Biochemist: The target is the uncharacterized N-acetyltransferase in the pepI 3' region of Lactobacillus delbrueckii subsp. lactis.

Target: MTGVKIVQVSEKDLPEFIAISRETFADTFGKDNSPEDMAKFLEKTINEDKLGGEIATPGSFFYFLKVDGEVAGYLKLDVDDAQNEEVDPNGLEIERIYLRKSFQHRGLGKQLFEFAEEKGREWSKSVLWLGVWEHNENAKNFYASRGLTRFSEHVFVLGDDRQTDFLLKKALV

Starting minibinder: MMSKETIKRLLKETEKEMKETFKIFKKANKKDAENGKLTGLAGIALGRMRRLEKLYEKLEKELKEN

Co-folded model of the target and the binder:
């Protein structure tokens, strides 16, 4: 596919990064909340301090996927101490992989995933891993088709509520 | 070194953020699953949940050790 580029996000890209991140949340939660509540949540959760801090974190890397100059999605990779689970000290975590709605179902998710695998090999990482909600069948099927297998789980418990993420991994050779 | 009073306040604030983030996490997971999306939305909430859990555990440990 011509016109596709994957570029690293830096602090100069922060305004655009904030915009796409807020768009994602607004599309999901906008109808369930008042405009005031949504604005308050976005300001608290997705702002220069939060995203700028994530960009500046050693071992965390963000990338835009661009199609003909337009940001179509983004990727967050974590290594070393930036990883969110103790899976492998030499592991590469895919923490976030996102495509804007208008760019879905075009094979771009596969391209983002293959880019992450390529980075893992370039950085001499031995394992690629991620978490996925136990009931997200489409994502589980996608990751299985990429060679990932379940090896563990993380159960988030808050009071009587719980959500289980499966932890999936594959060796990088 | 933080005082016990400061640690207790931070634990309460962290727990409040965890409750708010968990609601978002559940909704994002459901939306991602329904729409066939990769976990972009849930991934933001997930990362925040994991970091808040680690912070809470660290603060609890510091409170008990001091």
């Amino acid at each position: 596919m011509t016109g596709v580029k994957i570029v690293q996000v830096s602090e100069k890209d922060l305004p655009e990064f904030i915009a796409i991140s807020r768009e994602t949340f607004a599309d999901t939660f906008g109808k369930d909340n008042s405009p005031e509540d949504m604005a308050k949540f976005l300001e608290k959760t997705i702002n220069e301090d939060k995203l700028g801090g994530e960009i500046a974190t050693p071992g965390s890397f963000f990338y835009f996927l661009k199609v003909d100059g337009e940001v179509a999605g983004y990727l967050k990779l974590d290594v070393d101490d930036a990883q969110n689970e103790e899976v492998d000290p030499n592991g590469l975590e895919i923490e976030r992989i996102y495509l804007r709605k208008s760019f879905q179902h075009r094979g771009l998710g596969k391209q983002l995933f293959e880019f992450a695998e390529e980075k893992g090999r370039e950085w001499s990482k031995s394992v690629l891993w991620l978490g996925v909600w136990e009931h997200n069948e489409n994502a589980k099927n996608f990751y299985a088709s990429r060679g990932l297998t379940r090896f563990s789980e993380h159960v988030f418990v808050l009071g009587d509520d719980r959500q289980t993420d499966f932890l999936l991994k594959k060796a990088l050779v | 070194m933080m005082s016990k009073e400061t640690i207790k306040r931070l634990l309460k604030e962290t727990e409040k953020e965890m409750k708010e983030t968990f609601k978002i996490f559940k909704k994002a997971n459901k939306k991602d699953a329904e729409n066939g999306k990769l976990t972009g939305l849930a991934g933001i909430a997930l990362g925040r949940m994991r970091r808040l859990e680690k912070l809470y555990e660290k603060l609890e440990k510091e409170l008990k050790e001091n």

Structural biologist: All structures and binding effects here come from computational prediction, not laboratory measurement.

Biochemist: Tell me what T39Q does to affinity.

Structural biologist: T39, in the binder's loop, only grazes target I97. The mutation raises predicted affinity and enters the parent sequence. Glutamine hydrogen-bonds to target Y143 and the G131 backbone, probably because its longer side chain reaches partners that threonine cannot.

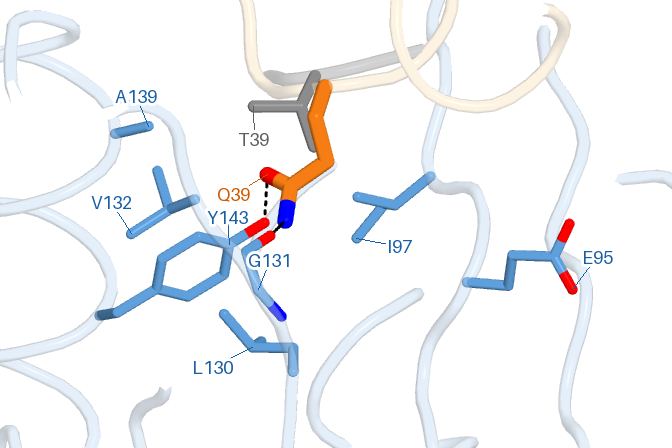
T39Q, with the old side chain gray, the new one orange, and target residues including I97, G131 and Y143 blue. Dashes in these pictures mark polar contacts in a single prediction; the text counts only contacts that most of the models share.

Biochemist: Verdict on G36N?

Structural biologist: This loop glycine's backbone hydrogen-bonds to target N138. The prediction is neutral, so glycine stays. Asparagine also bonds to N138, apparently trading one link for an equivalent.

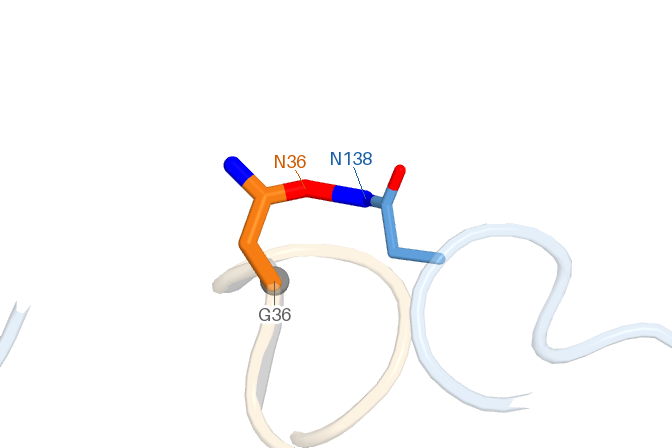
G36N beside target N138.

Biochemist: What happens when the binder carries G36I instead?

Structural biologist: Starting from that same glycine bond to N138, predicted binding deteriorates. Isoleucine merely brushes target Q104, and binder K37 loses its backbone bond to target N136. A branched, nonpolar residue may disrupt loop bonding where asparagine does not.

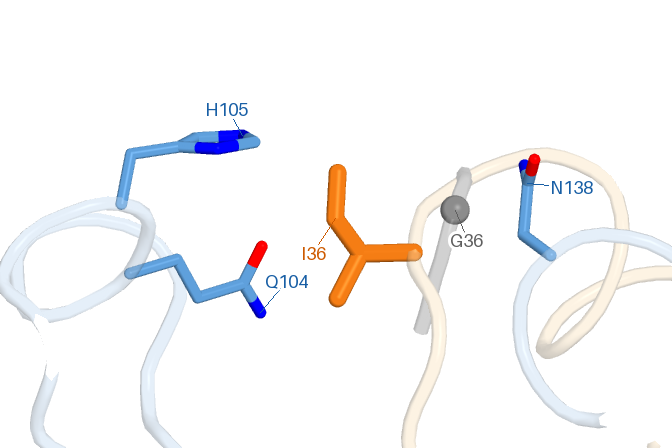
G36I with target Q104, H105 and N138.

Biochemist: I'm thinking about I24E. Worth it?

Structural biologist: I24, on helix 1, rests against target F25 and F41. Probably not; binding is predicted to fall. Glutamate keeps only F41, and binder I44 also loses target F25. A charge likely suits this aromatic patch poorly.

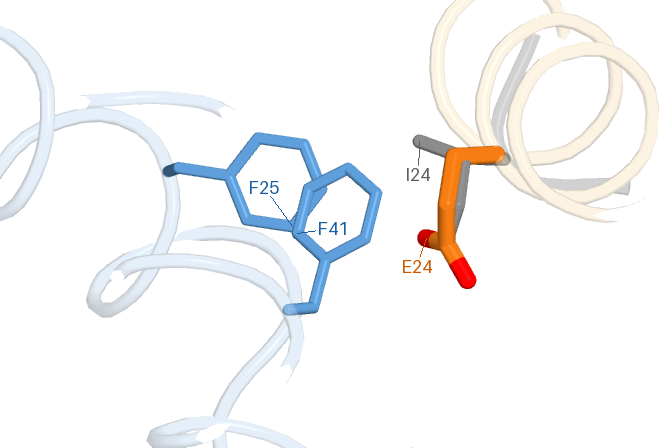
I24E with target F25 and F41.

Biochemist: What consequence does N29I have?

Structural biologist: N29, on helix 1, lies against target W133. Modelled binding becomes weaker. Isoleucine keeps W133 and adds target Q163, so the contacts don't explain the decline.

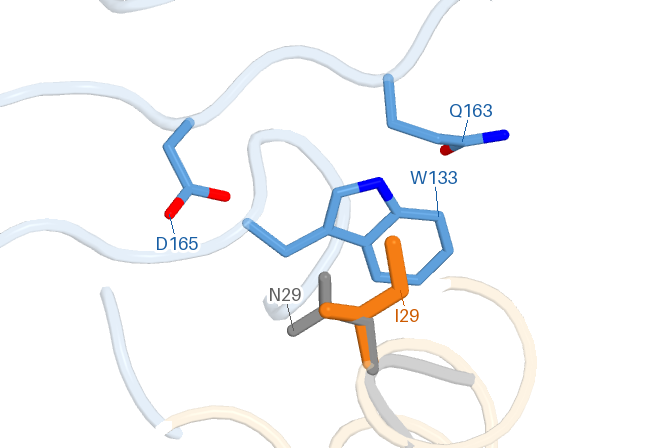
N29I with target W133, Q163 and D165.

Biochemist: Tell me how E20D affects affinity.

Structural biologist: E20, on helix 1, forms a salt bridge with target K44. Predicted affinity is essentially unchanged. The shorter aspartate scarcely reaches K44, so that bridge may matter little, or a new one between binder R50 and target E93 may compensate.

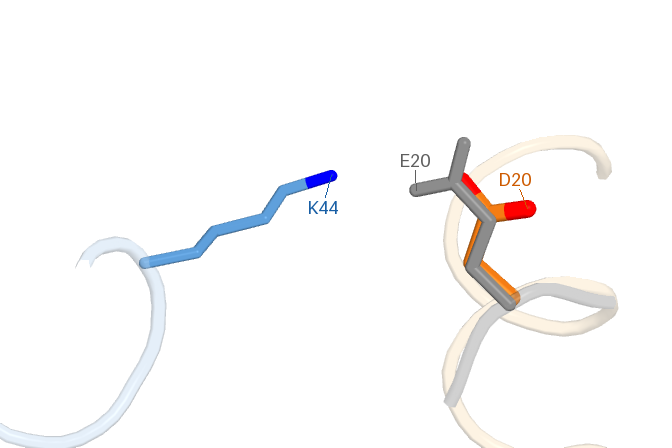
E20D beside target K44.

Biochemist: Your verdict on F22Y?

Structural biologist: F22, on helix 1, nestles among target F156, L158 and D161 through Q163. Neutral, by prediction. Tyrosine keeps those contacts and adds hydrogen bonds to the target backbone, which perhaps only repay the cost of taking its hydroxyl out of water.

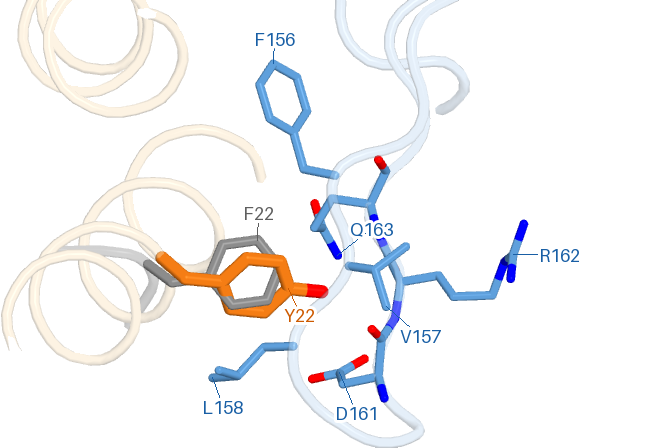
F22Y among target F156, L158, D161, R162 and Q163.

Biochemist: What happens to binding with A28T?

Structural biologist: A28, on helix 1, touches target F29. Binding is expected to stay level. Threonine contacts the target's T28 instead, plausibly an even exchange.

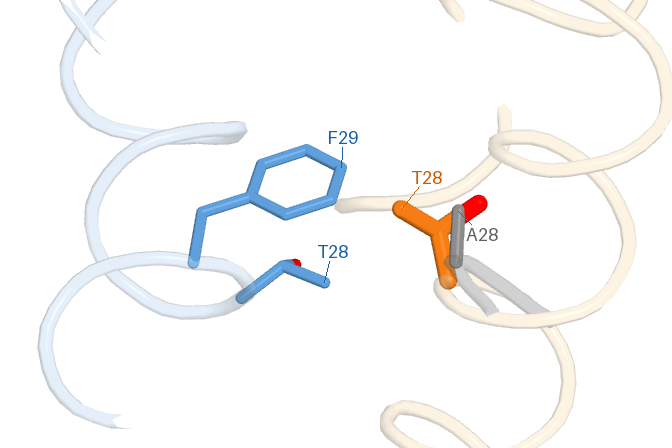
A28T with target T28 and F29.

Biochemist: Would R50K be worthwhile?

Structural biologist: R50, on helix 2, contacts target N84, H154 and F156 and pairs with E85. Probably not; a drop in binding is predicted. Lysine preserves the salt bridge but loses H154, suggesting that arginine's reach and flat end matter beyond its charge.

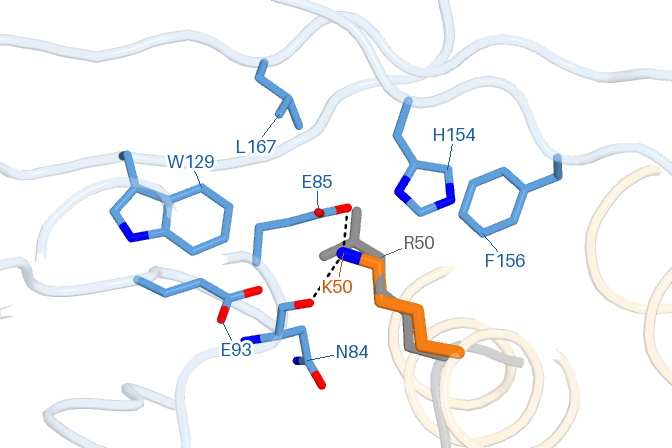
R50K with target N84, E85, H154 and F156.

Biochemist: What is the consequence of L41A?

Structural biologist: L41, on helix 2, presses against target T24, F25, T28 and F29. Computed binding becomes stronger, so L41A joins T39Q in the parent sequence. Alanine retains T24 and F25, and binder K37 gains a salt bridge to target D27, though some contacts elsewhere disappear. Leucine may have crowded this target helix.

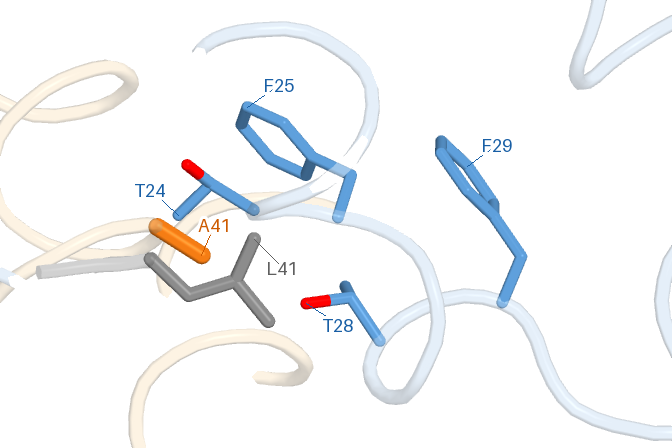
L41A against target T24, F25, T28 and F29.

Biochemist: Tell me what I44V does to affinity.

Structural biologist: I44, on helix 2, meets target S21, T24, F25, I46 and R96. The mutation leaves predicted affinity about the same. Valine keeps F25, I46 and R96, presumably the contacts that matter most.

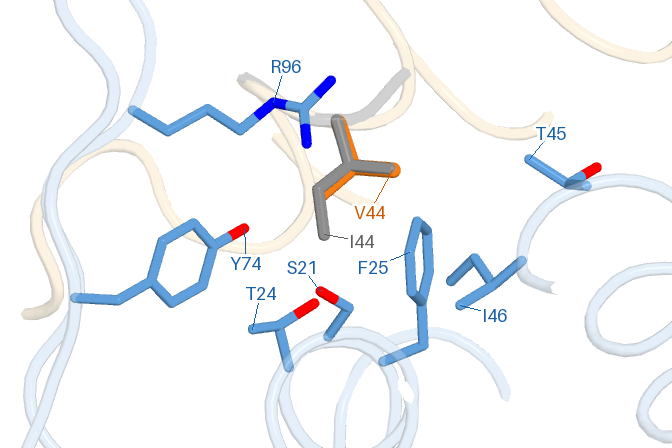
I44V with target S21, T24, F25, I46 and R96.

Biochemist: And the verdict on A33Y?

Structural biologist: A33, late in helix 1, sits against target W133 and N136. The mutation is predicted to be detrimental. Tyrosine touches both, but binder G36 and K37 lose their backbone bonds to target N138 and N136. The large ring may displace the loop while offering little in return.

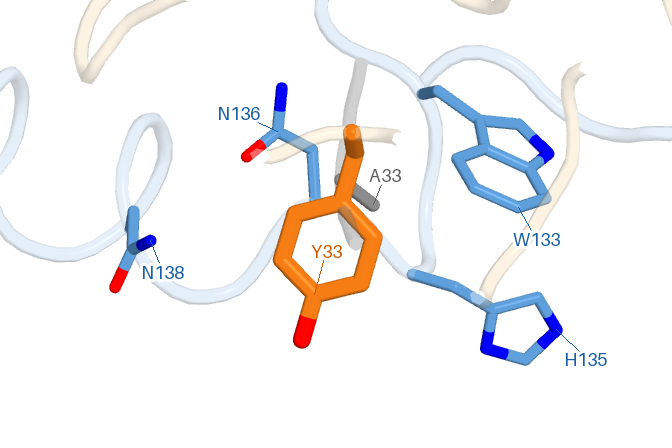
A33Y with target W133, N136 and N138.

Biochemist: What happens if the design carries K27Y?

Structural biologist: K27, on helix 1, touches target T28 and hydrogen-bonds to N33. Modelled binding stays level. Tyrosine leans on target D32 instead, and hydrogen bonds gained by binder N29 and E53 may offset the lost one.

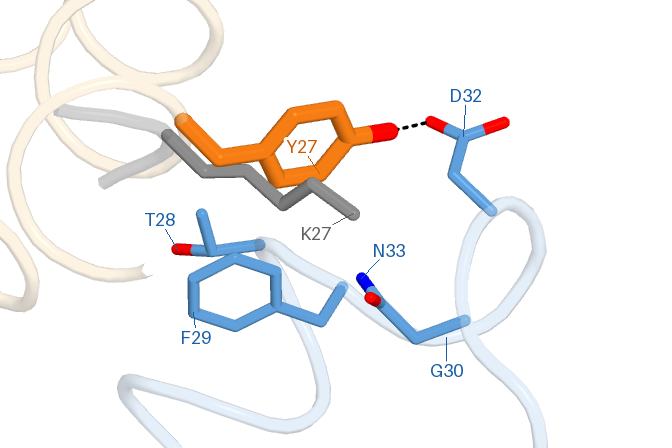
K27Y with target T28, D32 and N33.

Biochemist: I'm considering F22L. Worth it?

Structural biologist: The F22 ring spans target F156, L158 and D161 through Q163. Not for binding; no real change is expected. Leucine retains only D161, so the ring seems dispensable, although contacts also shift elsewhere.

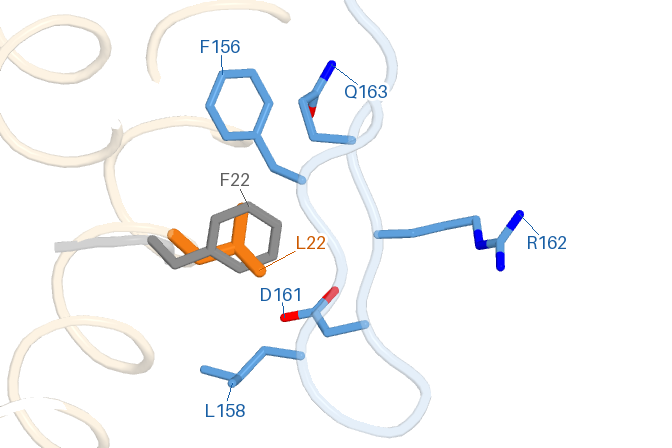
F22L with target F156, L158, D161, R162 and Q163.

Biochemist: What consequence does F25V have for the binder?

Structural biologist: Binder F25, on helix 1, lies against target F156 and Q163. Essentially none is predicted. Valine makes no lasting target contact, suggesting this position contributes little.

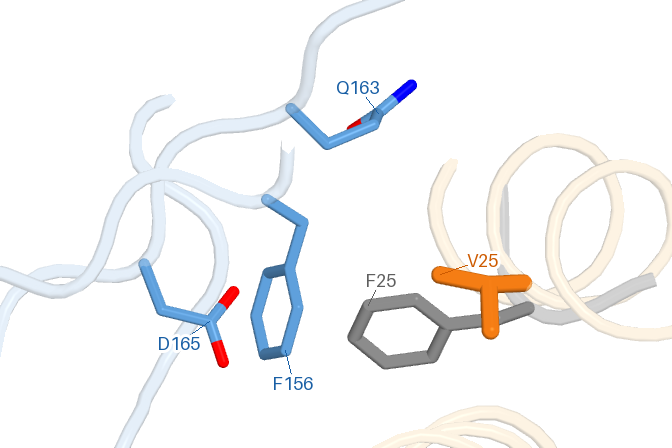
Binder mutation F25V with target F156, Q163 and D165.

Biochemist: Tell me the effect of L46R on affinity.

Structural biologist: L46, on helix 2, touches target F156. The mutation raises predicted affinity and is added to the parent sequence. Arginine reaches target G131 and forms a salt bridge with D165, while binder K31 pairs with target D32. These gains probably outweigh losing the loop's bonds to target D27, N136 and N138.

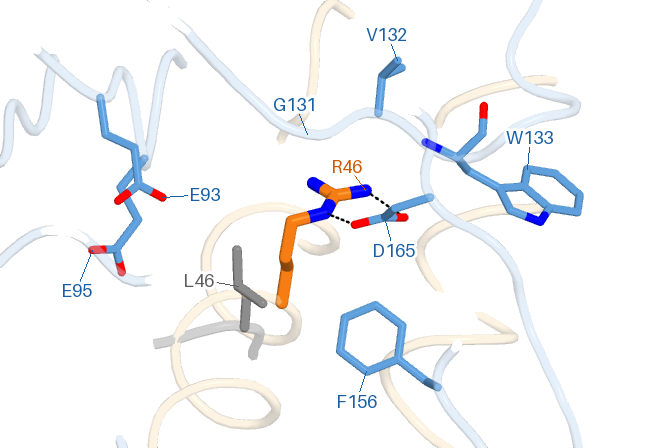
L46R with target G131, F156 and D165.

Biochemist: Verdict on K27E?

Structural biologist: Binder K27 now rests on target F29 and hydrogen-bonds to N33. The computed effect is neutral. Glutamate keeps F29 without the hydrogen bond, and binder K37 regains its bridge to target D27. As with tyrosine, the position seems not to need a positive charge.

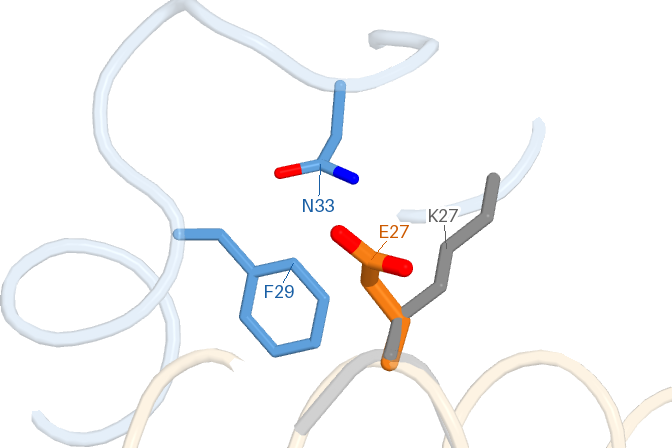
K27E with target F29 and N33.

Biochemist: Which design is best overall?

Structural biologist: The one combining T39Q, L41A and L46R. It is predicted to bind far better than the start, with a confidently modelled interface.

Its sequence: MMSKETIKRLLKETEKEMKETFKIFKKANKKDAENGKLQGAAGIARGRMRRLEKLYEKLEKELKEN

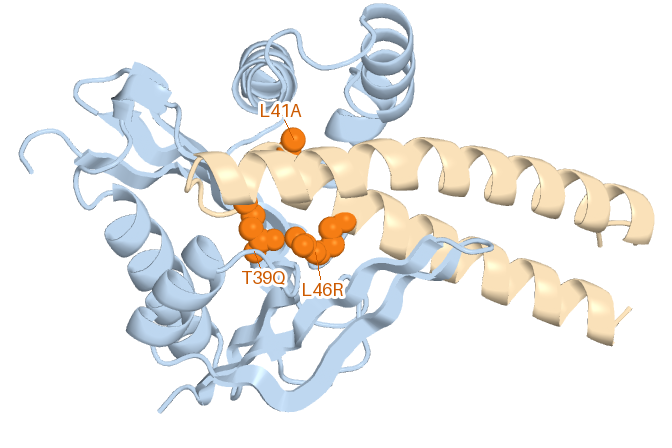
The final complex, with the target pale blue, the binder pale orange, and the side chains from T39Q, L41A and L46R as orange spheres.

Biochemist: So what does this target want from a binder?

Structural biologist: The predictions favor long polar side chains that reach specific partners: glutamine at binder position 39 for target G131 and Y143, arginine at 46 for D165, and arginine rather than lysine at 50, beside E85. They also favor nonpolar contact around target F25, from isoleucine at binder position 24, a small alanine at 41, and isoleucine or valine at 44.

Binder positions 20, 22, 25, 27 and 28 tolerate the single mutations tried, without predicted gain. The predictions favor keeping asparagine at 29 and glycine or asparagine at 36, and avoiding isoleucine at either, a negative charge at 24, or a bulky ring at 33.